The target was a lipoyl-binding domain-containing protein from Candidatus Buchananbacteria: MIGQQGNFIWAIIPRYKRKVRPAPSSGKFIPRRQLLEPVAEKDIVAELIGADEKHELISAQWTGVVLTIAPPSQMQAGQKMYTIGIPV

The starting design was a 93-residue helical minibinder: MSLLREELRYFRRVARRITNPELRRRILELLDAVEIIERITDEPEDVIDAMRFLFWRYRRAMRRAGLARRYSRLFIEFMRALRNIYRRIRRQQ

Predicted structure:
């Protein structure tokens, strides 16, 4: 995220389409991205670690930037993990 | 629009006094990110969620640097600021 060019790009984009990604299952959420980090479809955004200690890798379903992402926390299925902003 | 302007100004001032240069840089960068999100989003919840992530990164960075005790008052004031922002957003909706 860090750099004048990265900040410049998002400073001039007035509109975006907001996409919320809810947790597909319960587990310990571990973010792998930063705020305003660009991501493409299939990029890993986070992990969910279930009660059986299996890691589920959470991939982006959209190309855009991370507008929000939860800190490490216990999540329930359906709870918001992150949002992606898609410039329009 | 500038729901966090006073709070961000205060946190930026405190962050500039962090003596560890890499920690200072990382925290200032996260504050820049939240400021950008606050400016471009139409959804107030996004600002609150961005602040939660920033807070977690700040605490983690302070703990790793051995500075958590030194900055405990900033933590308390940050929690109060979040509460106040939450109250303002609810009144505007």
């Amino acid at each position: 995220m860090i750099g004048q060019q990265g900040n410049f790009i998002w400073a001039i984009i007035p509109r975006y389409k907001r996409k919320v990604r809810p947790a597909p299952s319960s587990g310990k959420f571990i973010p792998r991205r930063q705020l305003l980090e660009p991501v493409a479809e299939k990029d890993i955004v986070a992990e969910l670690i279930g009660a059986d200690e299996k890691h589920e890798l959470i991939s982006a379903q959209w190309t855009g930037v991370v507008l929000t992402i939860a800190p490490p926390s216990q999540m329930q299925a359906g709870q918001k993990m992150y949002t992606i902003g898609i410039p329009v | 629009m500038s729901l966090l302007r006073e709070e961000l100004r205060y946190f930026r001032r405190v962050a500039r006094r962090i003596t560890n240069p890499e920690l200072r840089r990382r925290i200032l960068e996260l504050l820049d990110a939240v400021e950008i999100i606050e400016r471009i989003t139409d959804e107030p919840e996004d600002v609150i969620d961005a602040m939660r992530f920033l807070f977690w990164r700040y605490r983690r960075a302070m703990r790793r640097a051995g500075l958590a005790r030194r900055y405990s008052r900033l933590f308390i004031e940050f929690m109060r600021a979040l509460r106040n922002i939450y109250r303002r957003i609810r009144r505007q909706q």

Let's begin with the site. The target offered a hydrophobic patch around Leu35, Leu36, Leu67 and Ile69, along with Tyr16, the prolines at 31, 71 and 72, and the positively charged Arg18 and Lys80. The binder faced it with its second and third helices and the loop between them. Every structure and outcome here came from computer prediction, and none was measured in a laboratory.

## Trial 1

We start with Ile27Val in helix 2 and Phe75Val in helix 4, where neither original residue kept steady contact with the target. The variant showed improved predicted binding and became the best design so far.

The valines stayed off the interface too. Elsewhere, the binder's Leu54 and Arg57 gained packing against the target's Leu35 and Gln34, while Ala33 and Ile37 each lost a leucine contact. Smaller side chains may have let the helices settle differently.

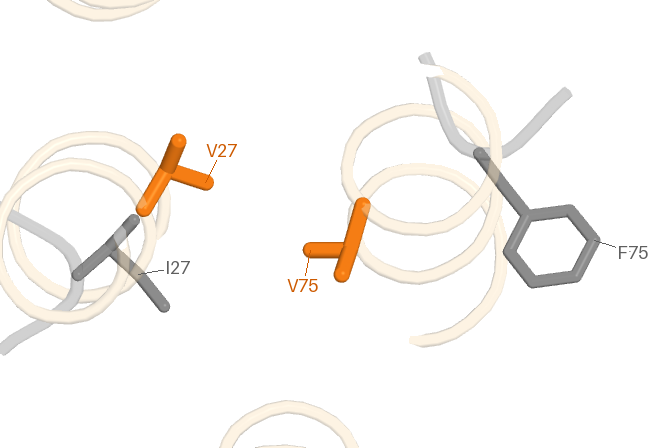
Ile27Val and Phe75Val, with old side chains gray and new ones orange; target residues, blue in these close-ups, are too distant to appear here. The close-ups each come from a single predicted structure, whose polar contacts are dashed; the discussion ignores those that don't recur across predictions.

## Trial 2

Next came Ile40Val and Leu54Ile. The binder's Ile40, in helix 2, had rested on the target's Tyr16 and Leu67, and Leu54, in helix 3, on Leu35. The computed verdict was reduced binding, and the pair was dropped.

Ile54 still touched Leu35, but Val40 reached only Tyr16. Being one carbon shorter plausibly cost it Leu67, although the two substitutions were not tested apart.

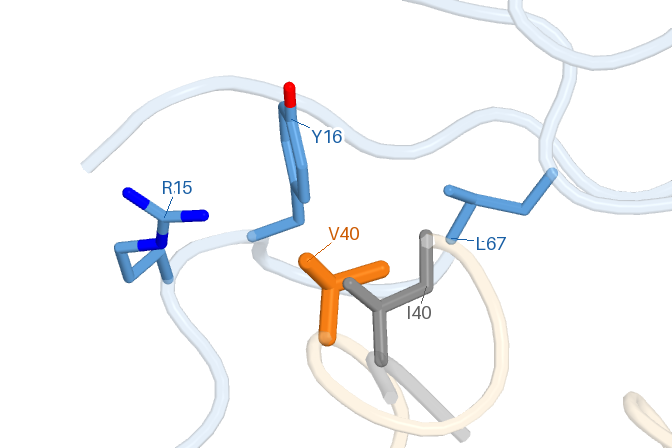
Ile40Val beside the target's Arg15, Tyr16 and Leu67.

## Trial 3

Ile37Val, Trp56Gly and Ile89Val came together. Ile37 had touched the target's Leu36, Trp56 had covered its Pro31, Pro71 and Pro72, and Ile89 had no lasting contact. The binder was now predicted to bind far less readily.

No reliable pose emerged. I suspect the glycine, since aromatic rings stack well on prolines, and glycine both removes that surface and tends to weaken a helix.

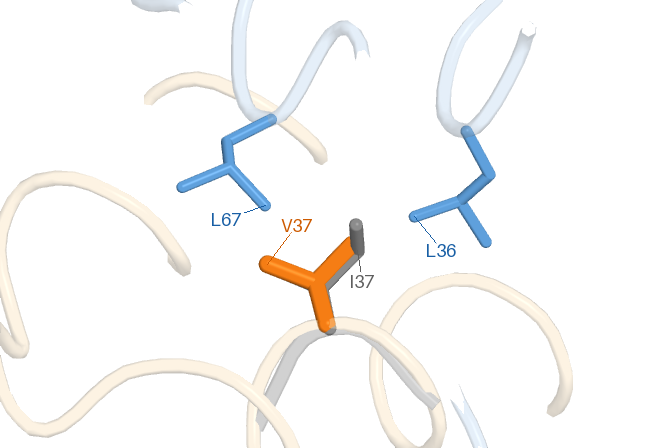
Ile37Val near the target's Leu36 and Leu67.

## Trial 4

Of Thr19Arg, Arg52His and Tyr86Arg, only the second lay at the interface, where Arg52 had leaned on the target's Pro71. In terms of predicted binding, the trio was an improvement on the best design so far, and all three were carried forward.

His52 kept Pro71, perhaps suiting it with a flat ring, while neither new arginine made steady contact. The binder's Ala33 and Ile37 regained their leucine contacts, and Asp46, Leu54 and Arg57 lost some packing. No single substitution could be credited.

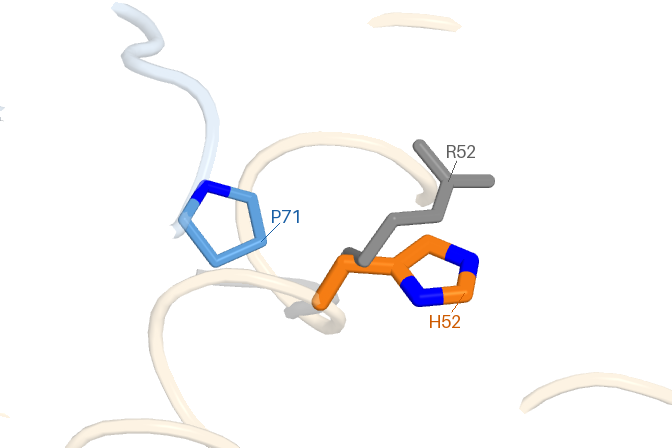
Arg52His next to the target's Pro71.

## Trial 5

Ser2Thr, near the binder's start, joined Ala68Pro and Phe78Leu in helix 4. None of these positions had regularly touched the target. The modelled outcome was a large loss of binding.

The replacements made no steady contact either, but the binder's Asp42 lost a backbone hydrogen bond to the target's Tyr16, and Trp56 left Pro31. A helical proline or a smaller residue at 78 might have disturbed the fold.

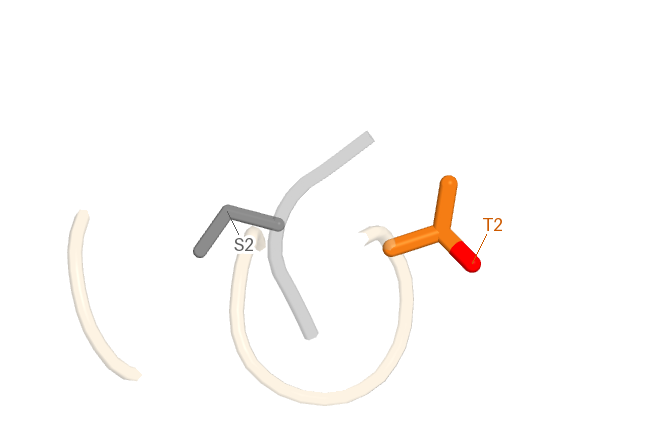
Ser2Thr, with no target residue close enough to draw.

## Trial 6

Now consider Ile40Glu, Ala50Val and Arg57Asp. Ile40 had made a backbone hydrogen bond to the target's Tyr16, Ala50 had sat against Leu35, and Arg57 had hydrogen-bonded to Gln34. Following these substitutions, the complex showed severely impaired predicted binding.

The binder could not be placed with confidence. Glutamate brought charge to hydrophobic surroundings, valine may have crowded Leu35, and aspartate was probably too short for Gln34.

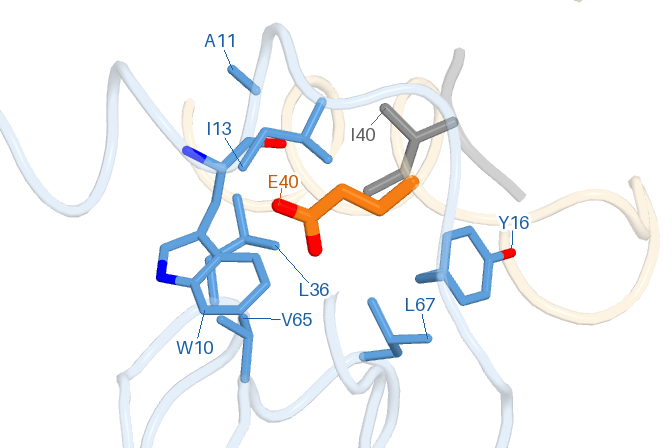
Ile40Glu laid onto the earlier pose, among target residues including Tyr16, Leu36 and Leu67.

## Trial 7

Ser2Thr returned with Leu4Phe in helix 1, both at positions without steady target contact. This variant showed much weaker predicted binding.

Both stayed off the interface. The binder's Asp46 gained packing on the target's Arg18, and Trp56 lost Pro31, but such small shifts did not explain so large a drop.

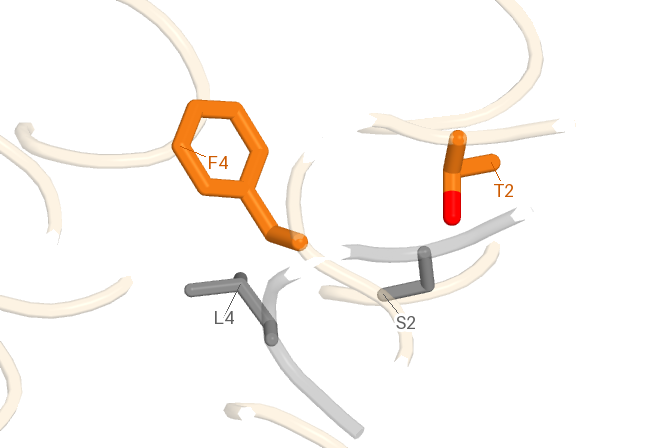
Ser2Thr and Leu4Phe, with no target residue near enough to show.

## Trial 8

Glu43Asp and Asp49Arg altered two acidic residues. The loop's Glu43 had lain against the target's Arg18, while Asp49, in helix 3, had touched Thr68 and formed a salt bridge with Lys80. The verdict was a steep fall in predicted binding.

Asp43 gained a salt bridge to Arg18, and Arg49 kept Thr68. However, Arg49 put a positive charge beside Lys80, and the binder's Asp46 also lost its bridge to that lysine. Repulsion probably outweighed the new pairing.

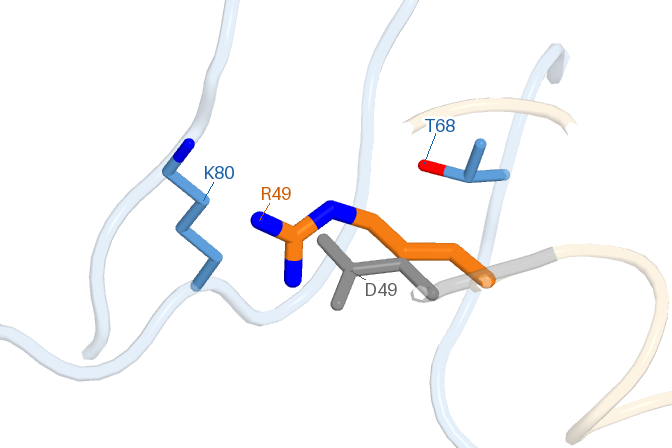
Asp49Arg beside the target's Thr68 and Lys80.

## Trial 9

Here we had Arg39Leu, Ile40Met and Asp46Gly. Arg39 had grazed the target's Ala11, and Ile40's backbone had bonded to Tyr16. Asp46 had touched Thr68 and formed salt bridges with both Arg18 and Lys80. The resulting binder was expected to bind much less readily.

There was no trustworthy pose to inspect. Removing an acid that paired with two positive charges seemed the likeliest cause, though flexible methionine may also have fitted poorly.

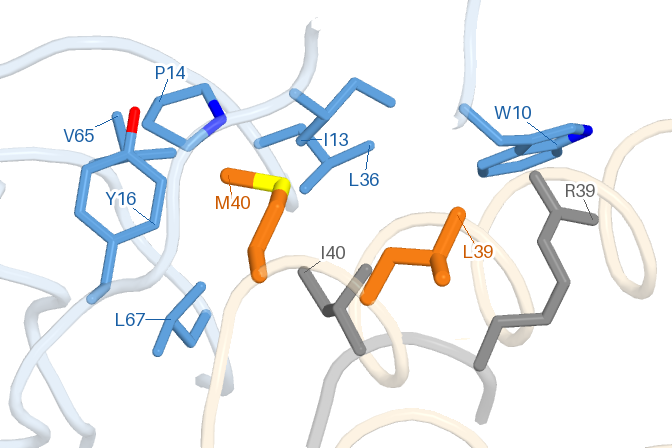
Ile40Met and Arg39Leu near target residues including Trp10, Tyr16 and Leu67.

## Trial 10

Leu30Phe, Glu43Tyr and Ala50Tyr introduced three aromatic rings. Leu30 and Ala50 had both contacted the target's Leu35, and Glu43 its Arg18. For predicted binding, this was a long step backward from the best design so far.

The prediction gave no dependable arrangement. Both larger residues tried at position 50 had now appeared in much poorer variants, suggesting little room there, though neither was tested alone.

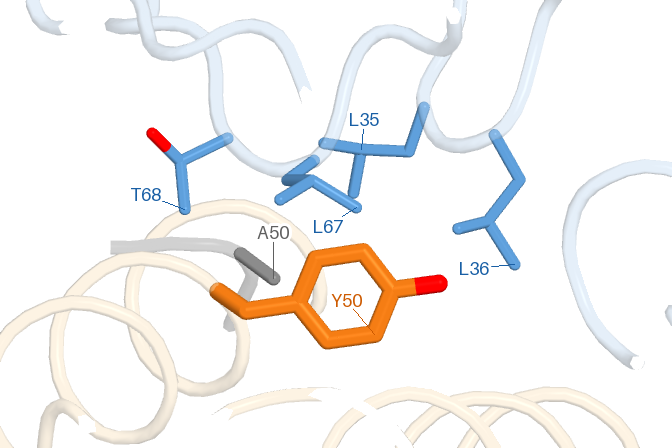
Ala50Tyr with the target's Leu35, Leu36, Leu67 and Thr68.

## Trial 11

Then came Leu30Tyr, Ala33Ser and Phe53Asp. Leu30 had touched the target's Leu35, and Ala33 its Leu36. Phe53, in helix 3, had nestled among Pro31, Gln34, Leu35 and Ile69. The computed outcome was a major loss of binding.

No convincing pose was found. All three substitutions added polarity against hydrophobic surface, and burying aspartate where the phenyl ring had been was probably especially costly.

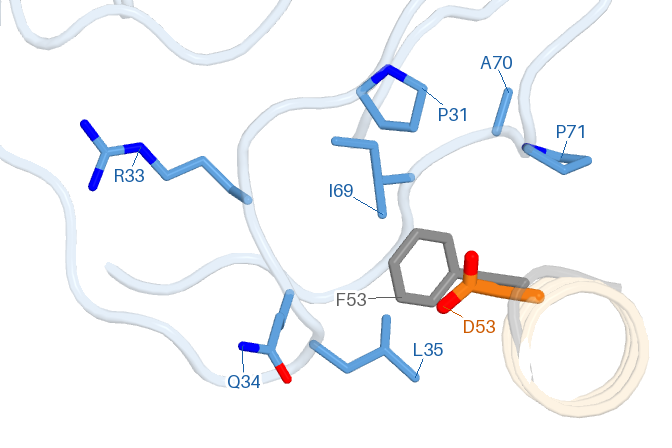
Phe53Asp among target residues including Pro31, Gln34, Leu35 and Ile69.

## Trial 12

Ile37Val and Arg39Glu both fell in helix 2. Ile37 had packed against the target's Leu35 and Leu36, while Arg39 had only brushed Ala11. With this pair, the modelled complex showed greatly impaired binding.

Val37 traded Leu35 for Leu67, which Ile40 also reached. Glu39 had no steady contact, and Asp42 lost its bond to the target's Tyr16. The charge reversal may have unsettled the binder's nearby acidic loop, but the contacts gave no clear explanation.

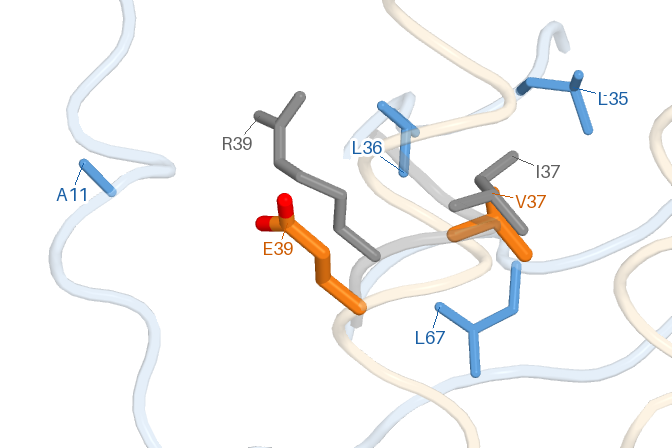
Ile37Val and Arg39Glu with the target's Ala11, Leu35, Leu36 and Leu67.

## Trial 13

This trial combined Asp42Gly, Arg57Asn and Tyr58Ala. Asp42's backbone had hydrogen-bonded to the target's Tyr16, and Arg57 to Gln34, while Tyr58 had no stable contact. The variant showed essentially unchanged predicted binding and was not kept.

Both hydrogen bonds disappeared, as did Trp56's contact with Pro31, while the binder's Ile37 gained Leu67 and Phe53 gained Pro71. Either those bonds mattered little or the new packing compensated.

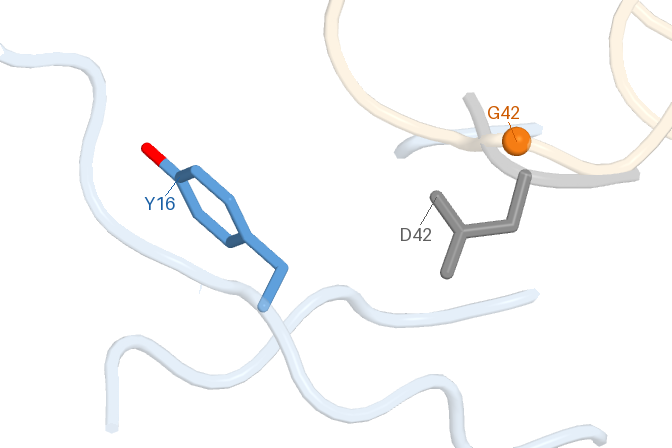
Asp42Gly near the target's Tyr16.

## Trial 14

Val34Ile and Ile37Val accompanied Trp56Ile. Val34 had just reached the target's Leu35, Ile37 had touched Leu35 and Leu36, and Trp56 had spanned the three prolines. The predicted verdict was sharply reduced binding.

Positions 34 and 37 kept their contacts, and Ile40 and Asp46 gained packing, but Ile56 reached only Pro71. Together with the earlier glycine variant, this suggested that the prolines favored a broad ring.

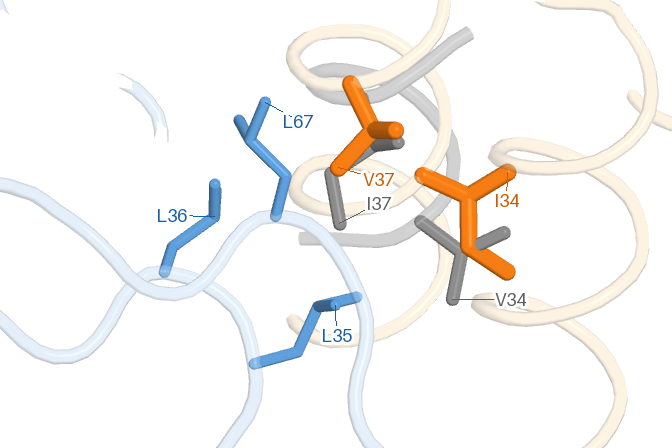
Ile37Val and Val34Ile beside the target's Leu35, Leu36 and Leu67.

## Trial 15

Val34Ile appeared again, with Ile36Arg. The binder's Val34 had skimmed the target's Leu35, and its Ile36 had rested on the target's Leu36. This binder was modelled as binding far less readily.

Arg36 still met Leu36, but Ile34 made no steady contact and Trp56 lost Pro31. A charge beside leucine was a plausible penalty, although Val34Ile, now present in two much poorer variants, could not be cleared.

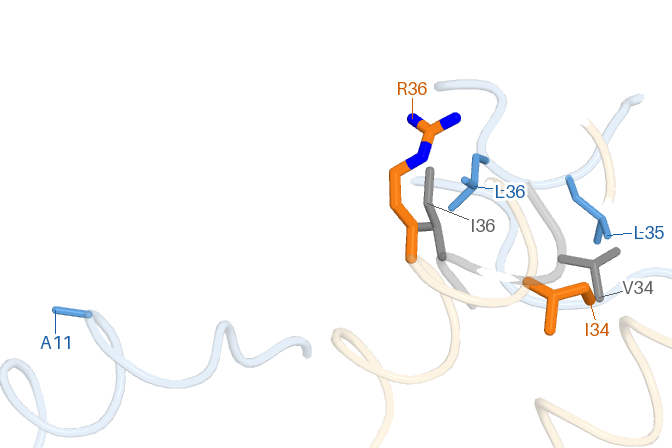
Ile36Arg and Val34Ile with the target's Ala11, Leu35 and Leu36.

## Trial 16

Asp46His, Phe53Leu and Arg57His all lay in helix 3. Asp46 had bridged the target's Arg18 and Lys80, Phe53 had sat between Pro31, Gln34, Leu35 and Ile69, and Arg57 had bonded to Gln34. In predicted binding, the set fell far behind the best design so far.

The pose was too uncertain to read. Histidine lacked the negative charge for those salt bridges, and leucine probably filled less of the space than phenylalanine.

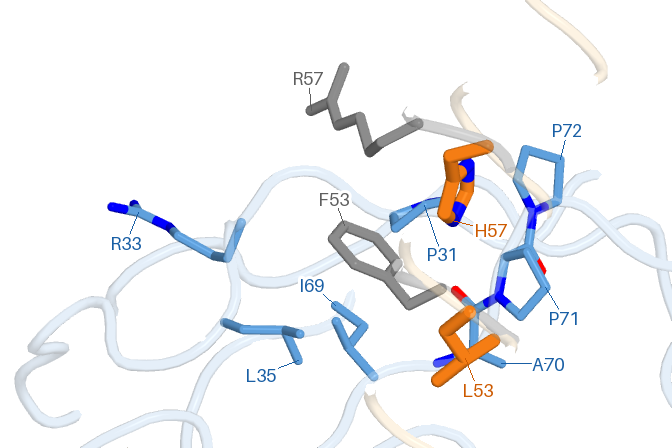
Phe53Leu and Arg57His laid onto the earlier pose, near target residues including Pro31, Leu35, Ile69 and Pro71.

## Trial 17

Tyr10Glu, in helix 1, came with Ile37Val and Thr41Ser. Tyr10 had no steady target contact, Ile37 had touched the target's Leu35 and Leu36, and the loop's Thr41 had hydrogen-bonded to Tyr16. The outcome was a gain in predicted binding, and all three were kept.

Glu10 stayed off the interface, Val37 held both leucines, and Ser41 only brushed Arg18 and Leu67. The hydrogen bonds from positions 41 and 42 to Tyr16 were lost, as was Ala33's contact with Leu36. Meanwhile Ile40, Leu54 and Arg57 gained packing on Leu67, Leu35 and Gln34, which may have more than compensated. Valine was evidently acceptable at 37, so its earlier setbacks probably depended on the accompanying substitutions.

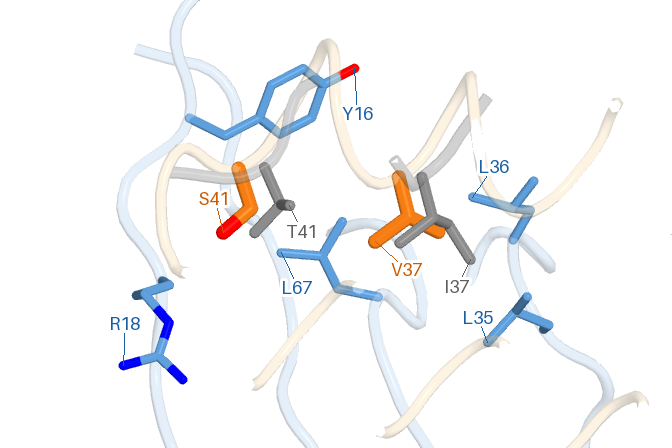
Ile37Val and Thr41Ser with the target's Tyr16, Arg18, Leu35, Leu36 and Leu67.

## The design and its target

Trial 17 gave the best design overall: MSLLREELREFRRVARRIRNPELRRRVLELLDAVEIVERISDEPEDVIDAMHFLFWRYRRAMRRAGLARRYSRLVIEFMRALRNIRRRIRRQQ

It carried the eight substitutions from trials 1, 4 and 17. Its interface was confidently modelled, and its predicted binding was far better than at the start.

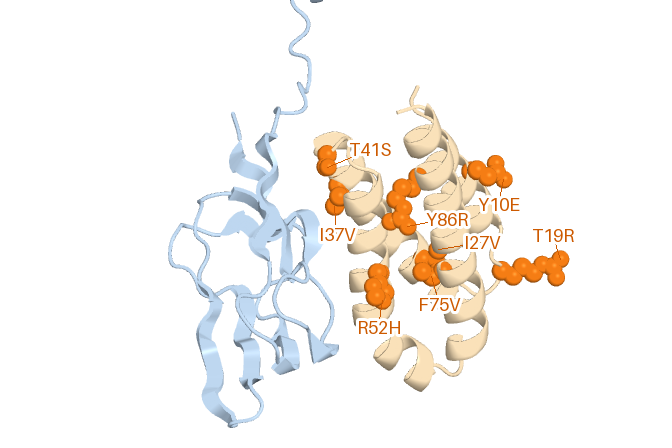
The final complex, with the target pale blue, the binder pale orange and the substituted side chains as orange spheres.

So what did this target want? Since substitutions always came in groups, the lessons were inferences. The predictions favored hydrophobic binder residues over the target's leucines: isoleucine at 36, valine or isoleucine at 37, a small alanine at 50, leucine at 54, and isoleucine at 40 reaching Tyr16 and Leu67. They favored aromatic rings toward the prolines, above all Phe53 and Trp56, with His52 alongside. They also favored acids at 46 and 49, facing the target's Arg18 and Lys80.

The hydrogen bonds to Tyr16 and Gln34 looked more negotiable. What the predictions argued against was charge on the hydrophobic patch, a positive residue beside Lys80, bulk at 50, and loss of the rings at 53 and 56. Even positions away from the interface called for care, since changes there accompanied both predicted gains and large predicted losses.